# Mutating a nanobody against a Mucilaginibacter phosphopantetheinyl transferase

The starting design is a 118-residue nanobody that sits with all three CDRs against a 4-phosphopantetheinyl transferase family protein from Mucilaginibacter. All structures and outcomes here are computed, and none has been measured.

Target: MCLISTGNDIVALDLTDIKRTEQGRFYTQILSNSEQKLYQQVSCPQLPFNQYVWLLWSAKESAYKYLKRLTPELVFSPTQIIIQSLKAPNRSGNDVNVTLWESTCDGEFYSGTIVHLSSTLYFRSKTSASWIATVVDQNESFKNIYWGVKSITENSVESQSAEARYFLIDKLRPYFNDLHFKKSLIGYPVIFNNGNELNIPVSIAHHGNYVSYSFVLDQAKLLSDNCEVDWTA

Starting nanobody: QVQLVESGGGLVQPGGSLRLSCVASGFSIGFFGMNWFRQAPGKEREFVAGVDWMSGSTYYADSVKGRFTVSRDDAKNTVYLQMNSLKPEDTGVYYCKREESFDGPDLWGQGTQVTVSS

Here is the predicted structure of the unmutated complex.
């Protein structure tokens, strides 16, 4: 059985506490011993340790979201989702437009591998002056993966959730004309078009003044066949 | 099983104090924001106080600011709400809520009754 999933996360850096993050009793809840050693091996002066902790957190939460829809009983345990490799981008994220960034804008990001039990996933993380955004996929190429970040002004939990949904739908609207957002029984987002469930994996995240999306879409299949591809498993 | 259980409610006179507890099982609160809500009879649930896990920051509704204090003890997997200078308007059922992760269902406790009356 071939199951398609996605998972993403966003961390607003101004809502993290550098001093608290760097305490051993705090970060060891997130980082395994091997991941602490990995930081020593990654010679990346533009990634301070506190941001490394939150980058790996975002990758672990993204992986959890990916895996949870495949294994509904999964319980989140950050130290059991292991980052095995990390490759830094050539350029820092200081030039990134923090109010709007999308994966189609550039290809400079952290990348690496994630292992949980027998599953291997890949991640990409975009850092900026204000946020860390991460997406995971089962394929290292990320060919059909779309993801992005937008700032928002109203940041109550209700506004964050609504703005994240609007951001996702706005990006899918060029391909579909009557989109509706619902939650599955276990809480992950599901997209409908004209009352029919689309088998397009989508994920949304929000934190502070930022919202983000990810989705999997094979544009070539939309053009090569009628738009009624069976998205049901 | 994943659940939240509130305790510590009761009947108290105006100006009194109560301390509510919310014990989590089946998951660690150390990776979630945790919130308190309350519901007065005939009204919708309203936010009272919360603690963000990433920053450790606490947040309060204007109506309780300065009187209530939220705290967490990750070792005991418990969130507390210290309520001082209680008013009749604070009467209601107090619920503990795990901050919504977009990939999970809302997780609420069953609630604990707080009654402030002379």
């Amino acid at each position: 059985m071939c199951l398609i999933s996605t998972g993403n996360d966003i961390v607003a850096l101004d809502l993290t506490d550098i001093k608290r993050t760097e305490q051993g009793r705090f970060y060891t809840q997130i980082l395994s011993n091997s991941e602490q050693k990995l930081y020593q091996q990654v010679s990346c002066p533009q990634l301070p340790f506190n941001q490394y902790v939150w980058l790996l957190w975002s990758a672990k939460e993204s992986a959890y979201k990916y895996l949870k829809r495949l294994t509904p009983e999964l319980v989140f345990s950050p130290t059991q989702i292991i980052i095995q490799s990390l490759k830094a981008p050539n350029r820092s994220g200081n030039d990134v437009n923090v109010t709007l960034w999308e994966s189609t804008c550039d290809g400079e990001f952290y990348s690496g591998t994630i292992v949980h039990l027998s599953s291997t996933l890949y991640f990409r993380s975009k850092t900026s002056a204000s946020w860390i955004a991460t997406v995971v996929d089962q394929n290292e190429s990320f060919k059909n993966i779309y993801w992005g970040v937008k700032s928002i002004t109203e940041n109550s939990v209700e506004s964050q959730s609504a703005e994240a949904r609007y951001f996702l739908i706005d990006k899918l609207r060029p391909y579909f004309n009557d989109l509706h957002f619902k939650k599955s029984l276990i809480g992950y987002p599901v997209i409908f078009n004209n009352g029919n469930e689309l088998n397009i994996p989508v994920s949304i995240a929000h934190h502070g003044n930022y919202v983000s999306y990810s989705f999997v879409l094979d544009q070539a299949k939309l053009l090569s066949d009628n738009c009624e591809v069976d998205w049901t498993a | 099983q994943v659940q939240l259980v509130e305790s510590g409610g009761g009947l108290v006179q105006p100006g009194g104090s109560l301390r509510l507890s919310c014990v989590a099982s089946g998951f660690s609160i150390g990776f979630f924001g945790m919130n308190w809500f309350r519901q007065a009879p005939g009204k919708e649930r309203e936010f009272v106080a919360g603690v963000d896990w990433m920053s450790g920051s606490t947040y309060y509704a204007d109506s309780v600011k300065g009187r209530f204090t939220v705290s967490r003890d990750d070792a005991k997997n418990t969130v507390y709400l210290q309520m001082n200078s209680l008013k009749p308007e604070d009467t209601g059922v107090y619920y503990c809520k795990r901050e919504e992760s977009f990939d999970g269902p809302d997780l609420w406790g069953q609630g604990t009754q707080v009654t402030v009356s002379s």

Numbering is sequential along each chain, with no antibody scheme. In CDR1, F31 rests on target Q29, W57 and P78. In CDR2, W53 and M54 meet a hydrophobic patch around target W54 and W57, while S55 pairs backbones with target L15. In CDR3, E100 forms a salt bridge with target K183, and D103 lies against target K65. Each variant is built on the best design so far, which I call the reference.

## D52L

The binder carrying D52L is predicted to bind less well than the reference. D52 in CDR2 only grazes target L15 and H207, and the leucine variant has no reliable pose. Such light contacts don't explain the loss, though the aspartate may help shape the loop.

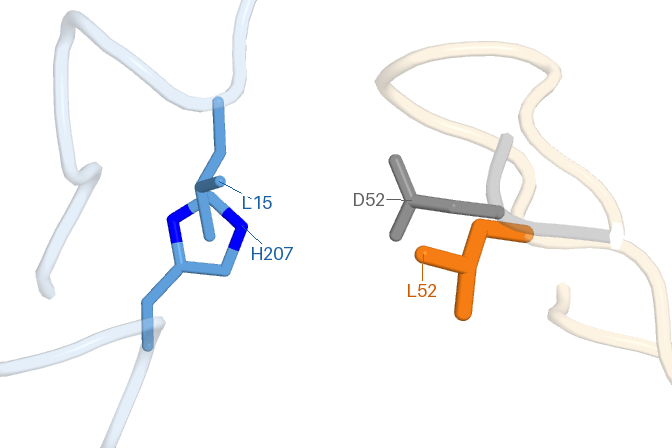
D52L near target L15 and H207, with the old side chain gray, the new one orange and target residues blue. Throughout, dashed lines are the polar contacts of just the one model drawn; the description keeps to bonds found in a majority of the models.

## D103R

With D103R, predicted affinity rises sharply. The aspartate lies against target K65, whereas the arginine forms a salt bridge with target E61 and rests on W57 and F76. Arginine plausibly suits this spot because its flat, cationic tip can pair with an acid while lying against aromatic rings.

The pose also shifts. Binder S28 and G30 gain hydrogen bonds to target Q29 and R20, respectively, while binder W53 leaves target F26 and I30. This variant becomes the reference.

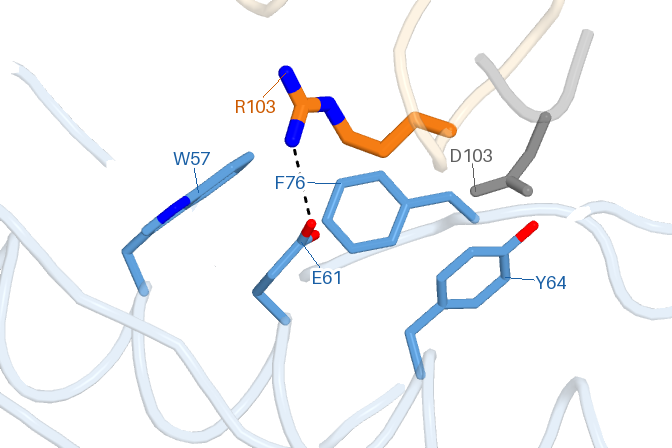
D103R with target W57, E61, Y64 and F76, the old binder laid onto the new pose.

## R103L

Honestly, R103L looks like a big step backward in the predictions. No dependable pose emerges. Leucine is shorter than arginine and cannot form the salt bridge to target E61, so hydrophobicity alone seems insufficient here.

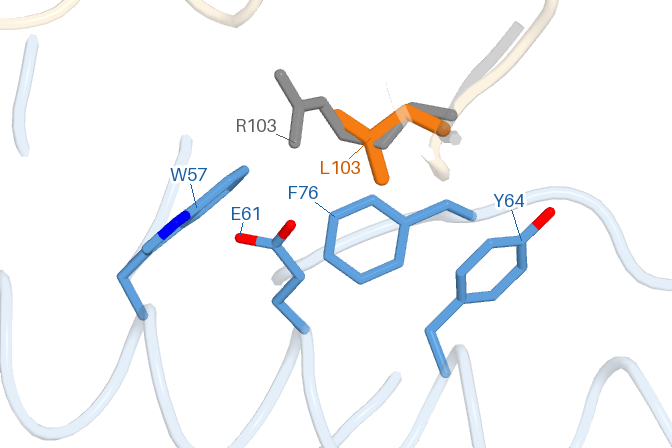
R103L with target W57, E61, Y64 and F76.

## W53F

The W53F variant falls far short of the reference in predicted binding. Both residues touch target W54 and W57 and hydrogen-bond to target R20 through the backbone, so the contacts don't explain the gap. The larger indole may simply fill the space better.

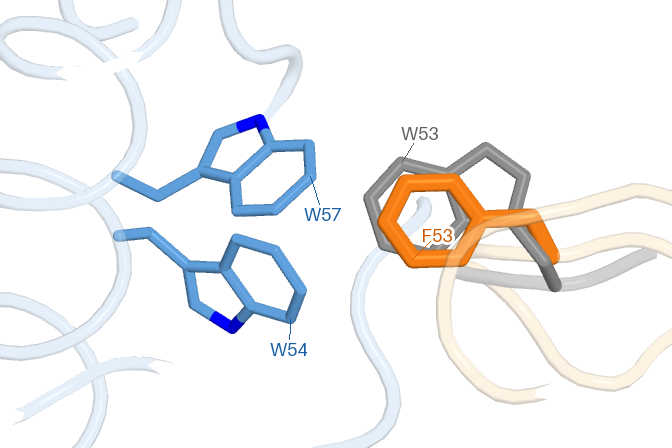
W53F beside target W54 and W57.

## F102Q

With F102Q, modelled affinity stays about where it was. In CDR3, F102 lies against target Y64, K65, K68 and Y188, of which glutamine keeps only K65. Contacts elsewhere rearrange, and binder W53 regains target F26, which may partly compensate. The reference keeps F102.

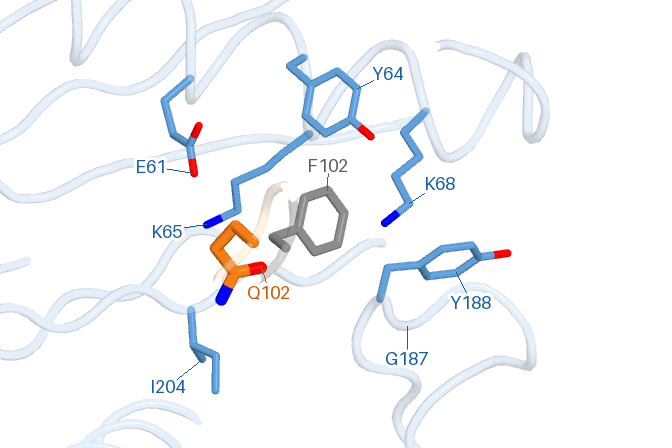
F102Q among target residues including Y64, K65, K68 and Y188.

## G30T

G30T looks like an improvement in predicted binding. Threonine keeps this CDR1 position's backbone hydrogen bond to target R20, adds packing against target F26 and Q29, and hydrogen-bonds to Q29. A small side chain with both a methyl and a hydroxyl seems well matched to this partly aromatic, partly polar surface. G30T joins D103R in the reference.

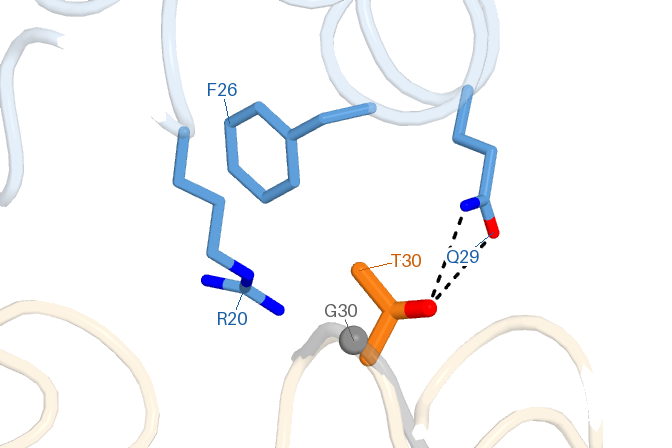
G30T with target R20, F26 and Q29.

## R103K

The binder carrying R103K underperforms the reference in computed binding. Lysine still touches target F76 but loses W57 and the E61 salt bridge, and neighboring binder F102 moves toward target E61 and F76. Positive charge alone apparently cannot replace arginine's reach and shape.

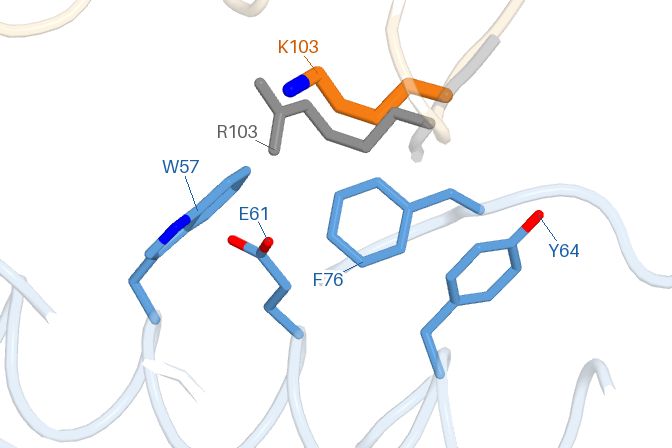
R103K with target W57, E61, Y64 and F76.

## W53F again

With W53F on the reference that now includes T30, predicted affinity falls steeply. The contacts with target R20, W54 and W57 again persist, and binder M54 even gains target W57. The cause remains unclear, but the preference for tryptophan holds in both backgrounds.

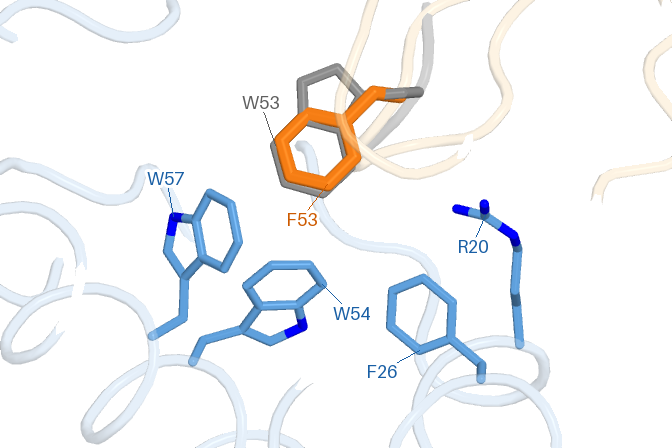
W53F with target R20, F26, W54 and W57.

## G56R

Honestly, G56R looks like a wash in the predictions. G56 in CDR2 has no consistent contact, while arginine reaches target D17 and R20. That puts like charges close together, and repulsion from R20 may cancel the added packing. The glycine stays.

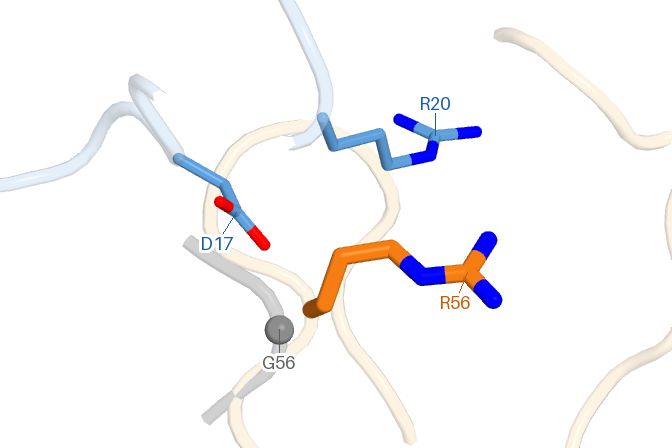
G56R beside target D17 and R20.

## F31K

The F31K variant is predicted to bind far more weakly than the reference. F31 nestles among target Q29, I30, W57 and P78, and with lysine the binder cannot be placed with confidence. The likely problem is trading an aromatic ring for a charge in a largely nonpolar site.

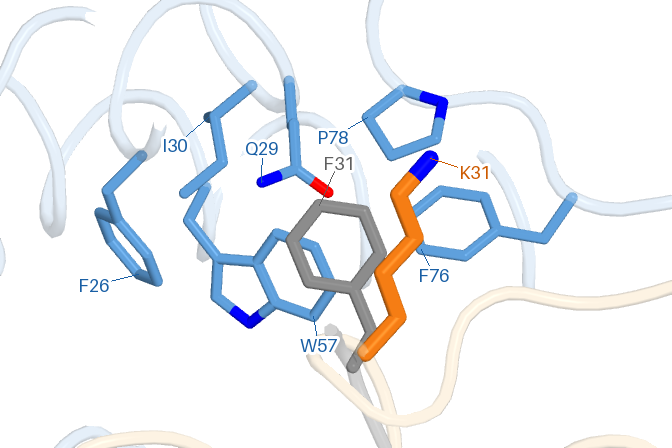
F31K among target residues including Q29, I30, W57 and P78.

## R103Y

With R103Y, expected affinity drops a long way. Tyrosine leaves arginine's site for target K65, K68, G187, Y188 and P189, and hydrogen-bonds to target S203. Binder F102 gives up much of that surface and moves to target W57 and E61. The two side chains roughly trade places, and the new contacts apparently cannot make up for the lost salt bridge.

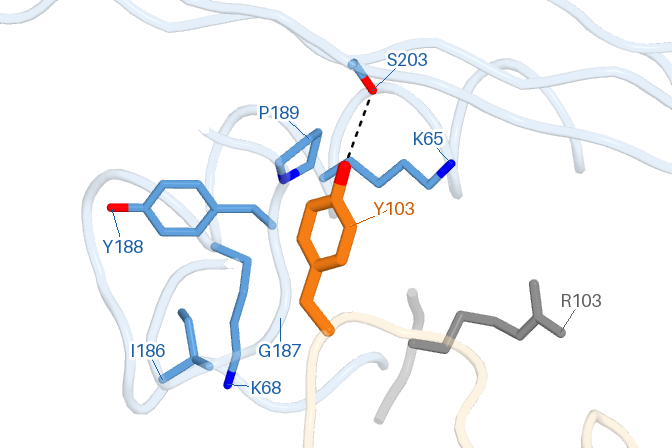
R103Y near target K65, K68, Y188 and S203, the old binder laid onto the new pose.

## S55G

S55G looks like a step backward in modelled binding. Glycine preserves the backbone hydrogen bond with target L15 but no longer packs against it, and binder M54 loses its backbone pairing with target D17. Extra flexibility may loosen this stretch of CDR2.

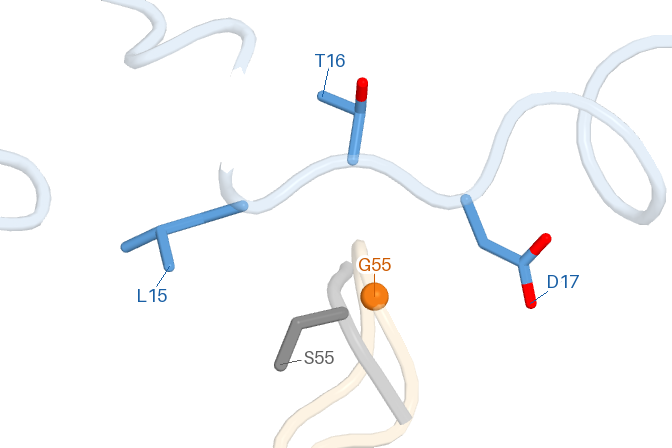
S55G alongside target L15, T16 and D17.

## F102K

The binder carrying F102K trails the reference in predicted binding. Lysine keeps target K65, forms a salt bridge with E61 and makes a backbone hydrogen bond to Y64, but loses K68 and Y188. Glutamine lost that packing at no clear cost on the earlier reference, so charge may be the issue. The lysine sits near target K65 and could compete with binder R103 for target E61.

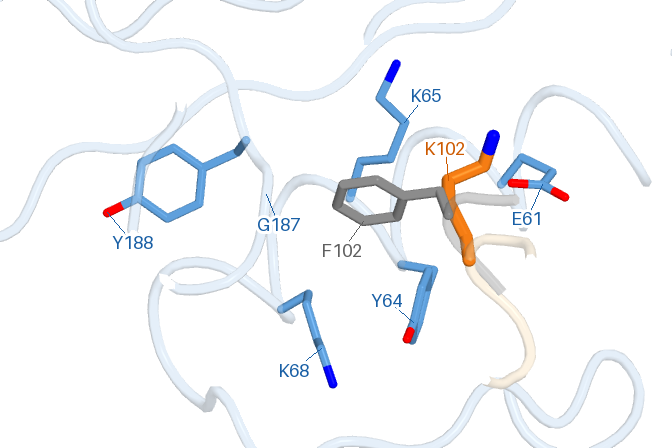
F102K among target residues including E61, Y64, K65 and Y188.

## S55M

With S55M, computed affinity falls sharply. Methionine touches target L15, T16 and D17, but the backbone hydrogen bond to L15 disappears. Its bulk probably pushes the backbones apart. Taken with S55G, this suggests that serine offers some packing while still allowing a close approach.

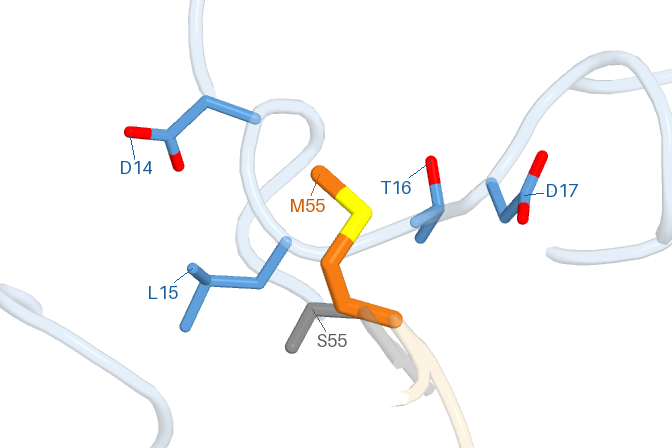
S55M alongside target D14, L15, T16 and D17.

## R103F

Honestly, R103F looks like a major setback for predicted binding. Like tyrosine, phenylalanine settles on target K65, K68, G187 and Y188, while binder F102 shifts toward target E61 and F76. An aromatic ring seems a poor substitute for arginine's pairing with that glutamate.

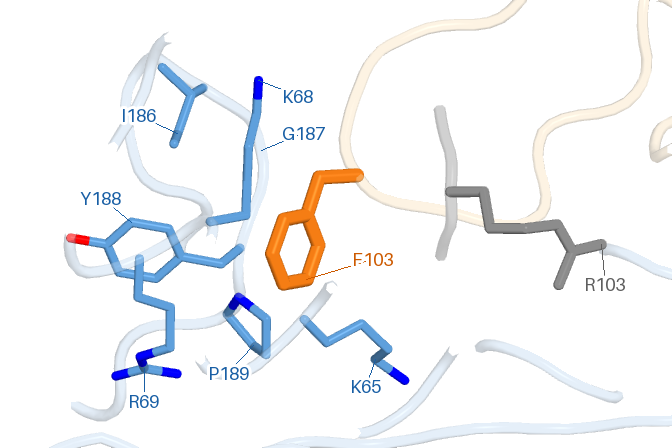
R103F near target K65, K68, G187 and Y188, the old binder laid onto the new pose.

## F31Y

The F31Y variant roughly matches the reference in predicted binding. Tyrosine keeps target Q29, W57 and P78, trades I30 for F76, and hydrogen-bonds to the Q29 backbone. Losses elsewhere, including binder S28's hydrogen bond to target Q29, may offset the gain. The reference keeps F31.

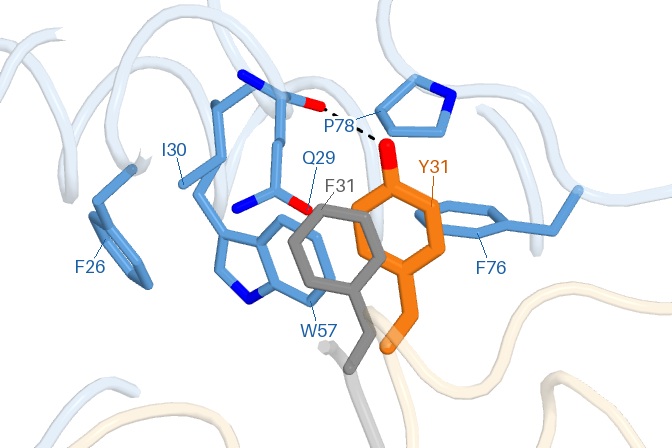
F31Y among target residues including Q29, I30, W57, F76 and P78.

## The final design and what this target wants

The best design carries G30T and D103R. It is predicted to bind far better than the start, although its modelled interface is only moderately confident.

Final nanobody: QVQLVESGGGLVQPGGSLRLSCVASGFSITFFGMNWFRQAPGKEREFVAGVDWMSGSTYYADSVKGRFTVSRDDAKNTVYLQMNSLKPEDTGVYYCKREESFRGPDLWGQGTQVTVSS

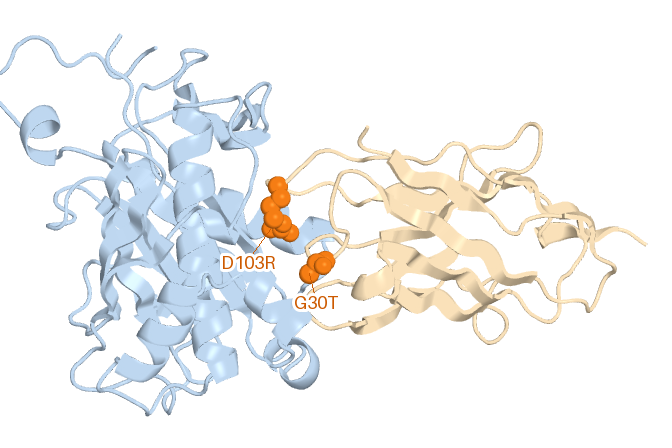
The final complex, with the target pale blue, the binder pale orange and the G30T and D103R side chains as orange spheres.

The predictions favor a binder that surrounds target W57 from all three CDRs. At binder position 103 they favor arginine, which pairs with target E61 while resting on W57 and F76. Lysine does worse there, and leucine, tyrosine and phenylalanine do far worse. Binder position 53 prefers tryptophan to phenylalanine, and position 31 accepts phenylalanine or tyrosine but not lysine.

Around that core, the predictions favor threonine at binder position 30, against target F26 and Q29, and serine at 55, where the backbone pairs with target L15. They also favor keeping binder D52 over leucine. Binder position 102 tolerates glutamine as well as phenylalanine, but lysine is best avoided, and arginine at 56 brings no clear benefit. Be wary of extra contacts that cost the E61 salt bridge or the L15 backbone hydrogen bond.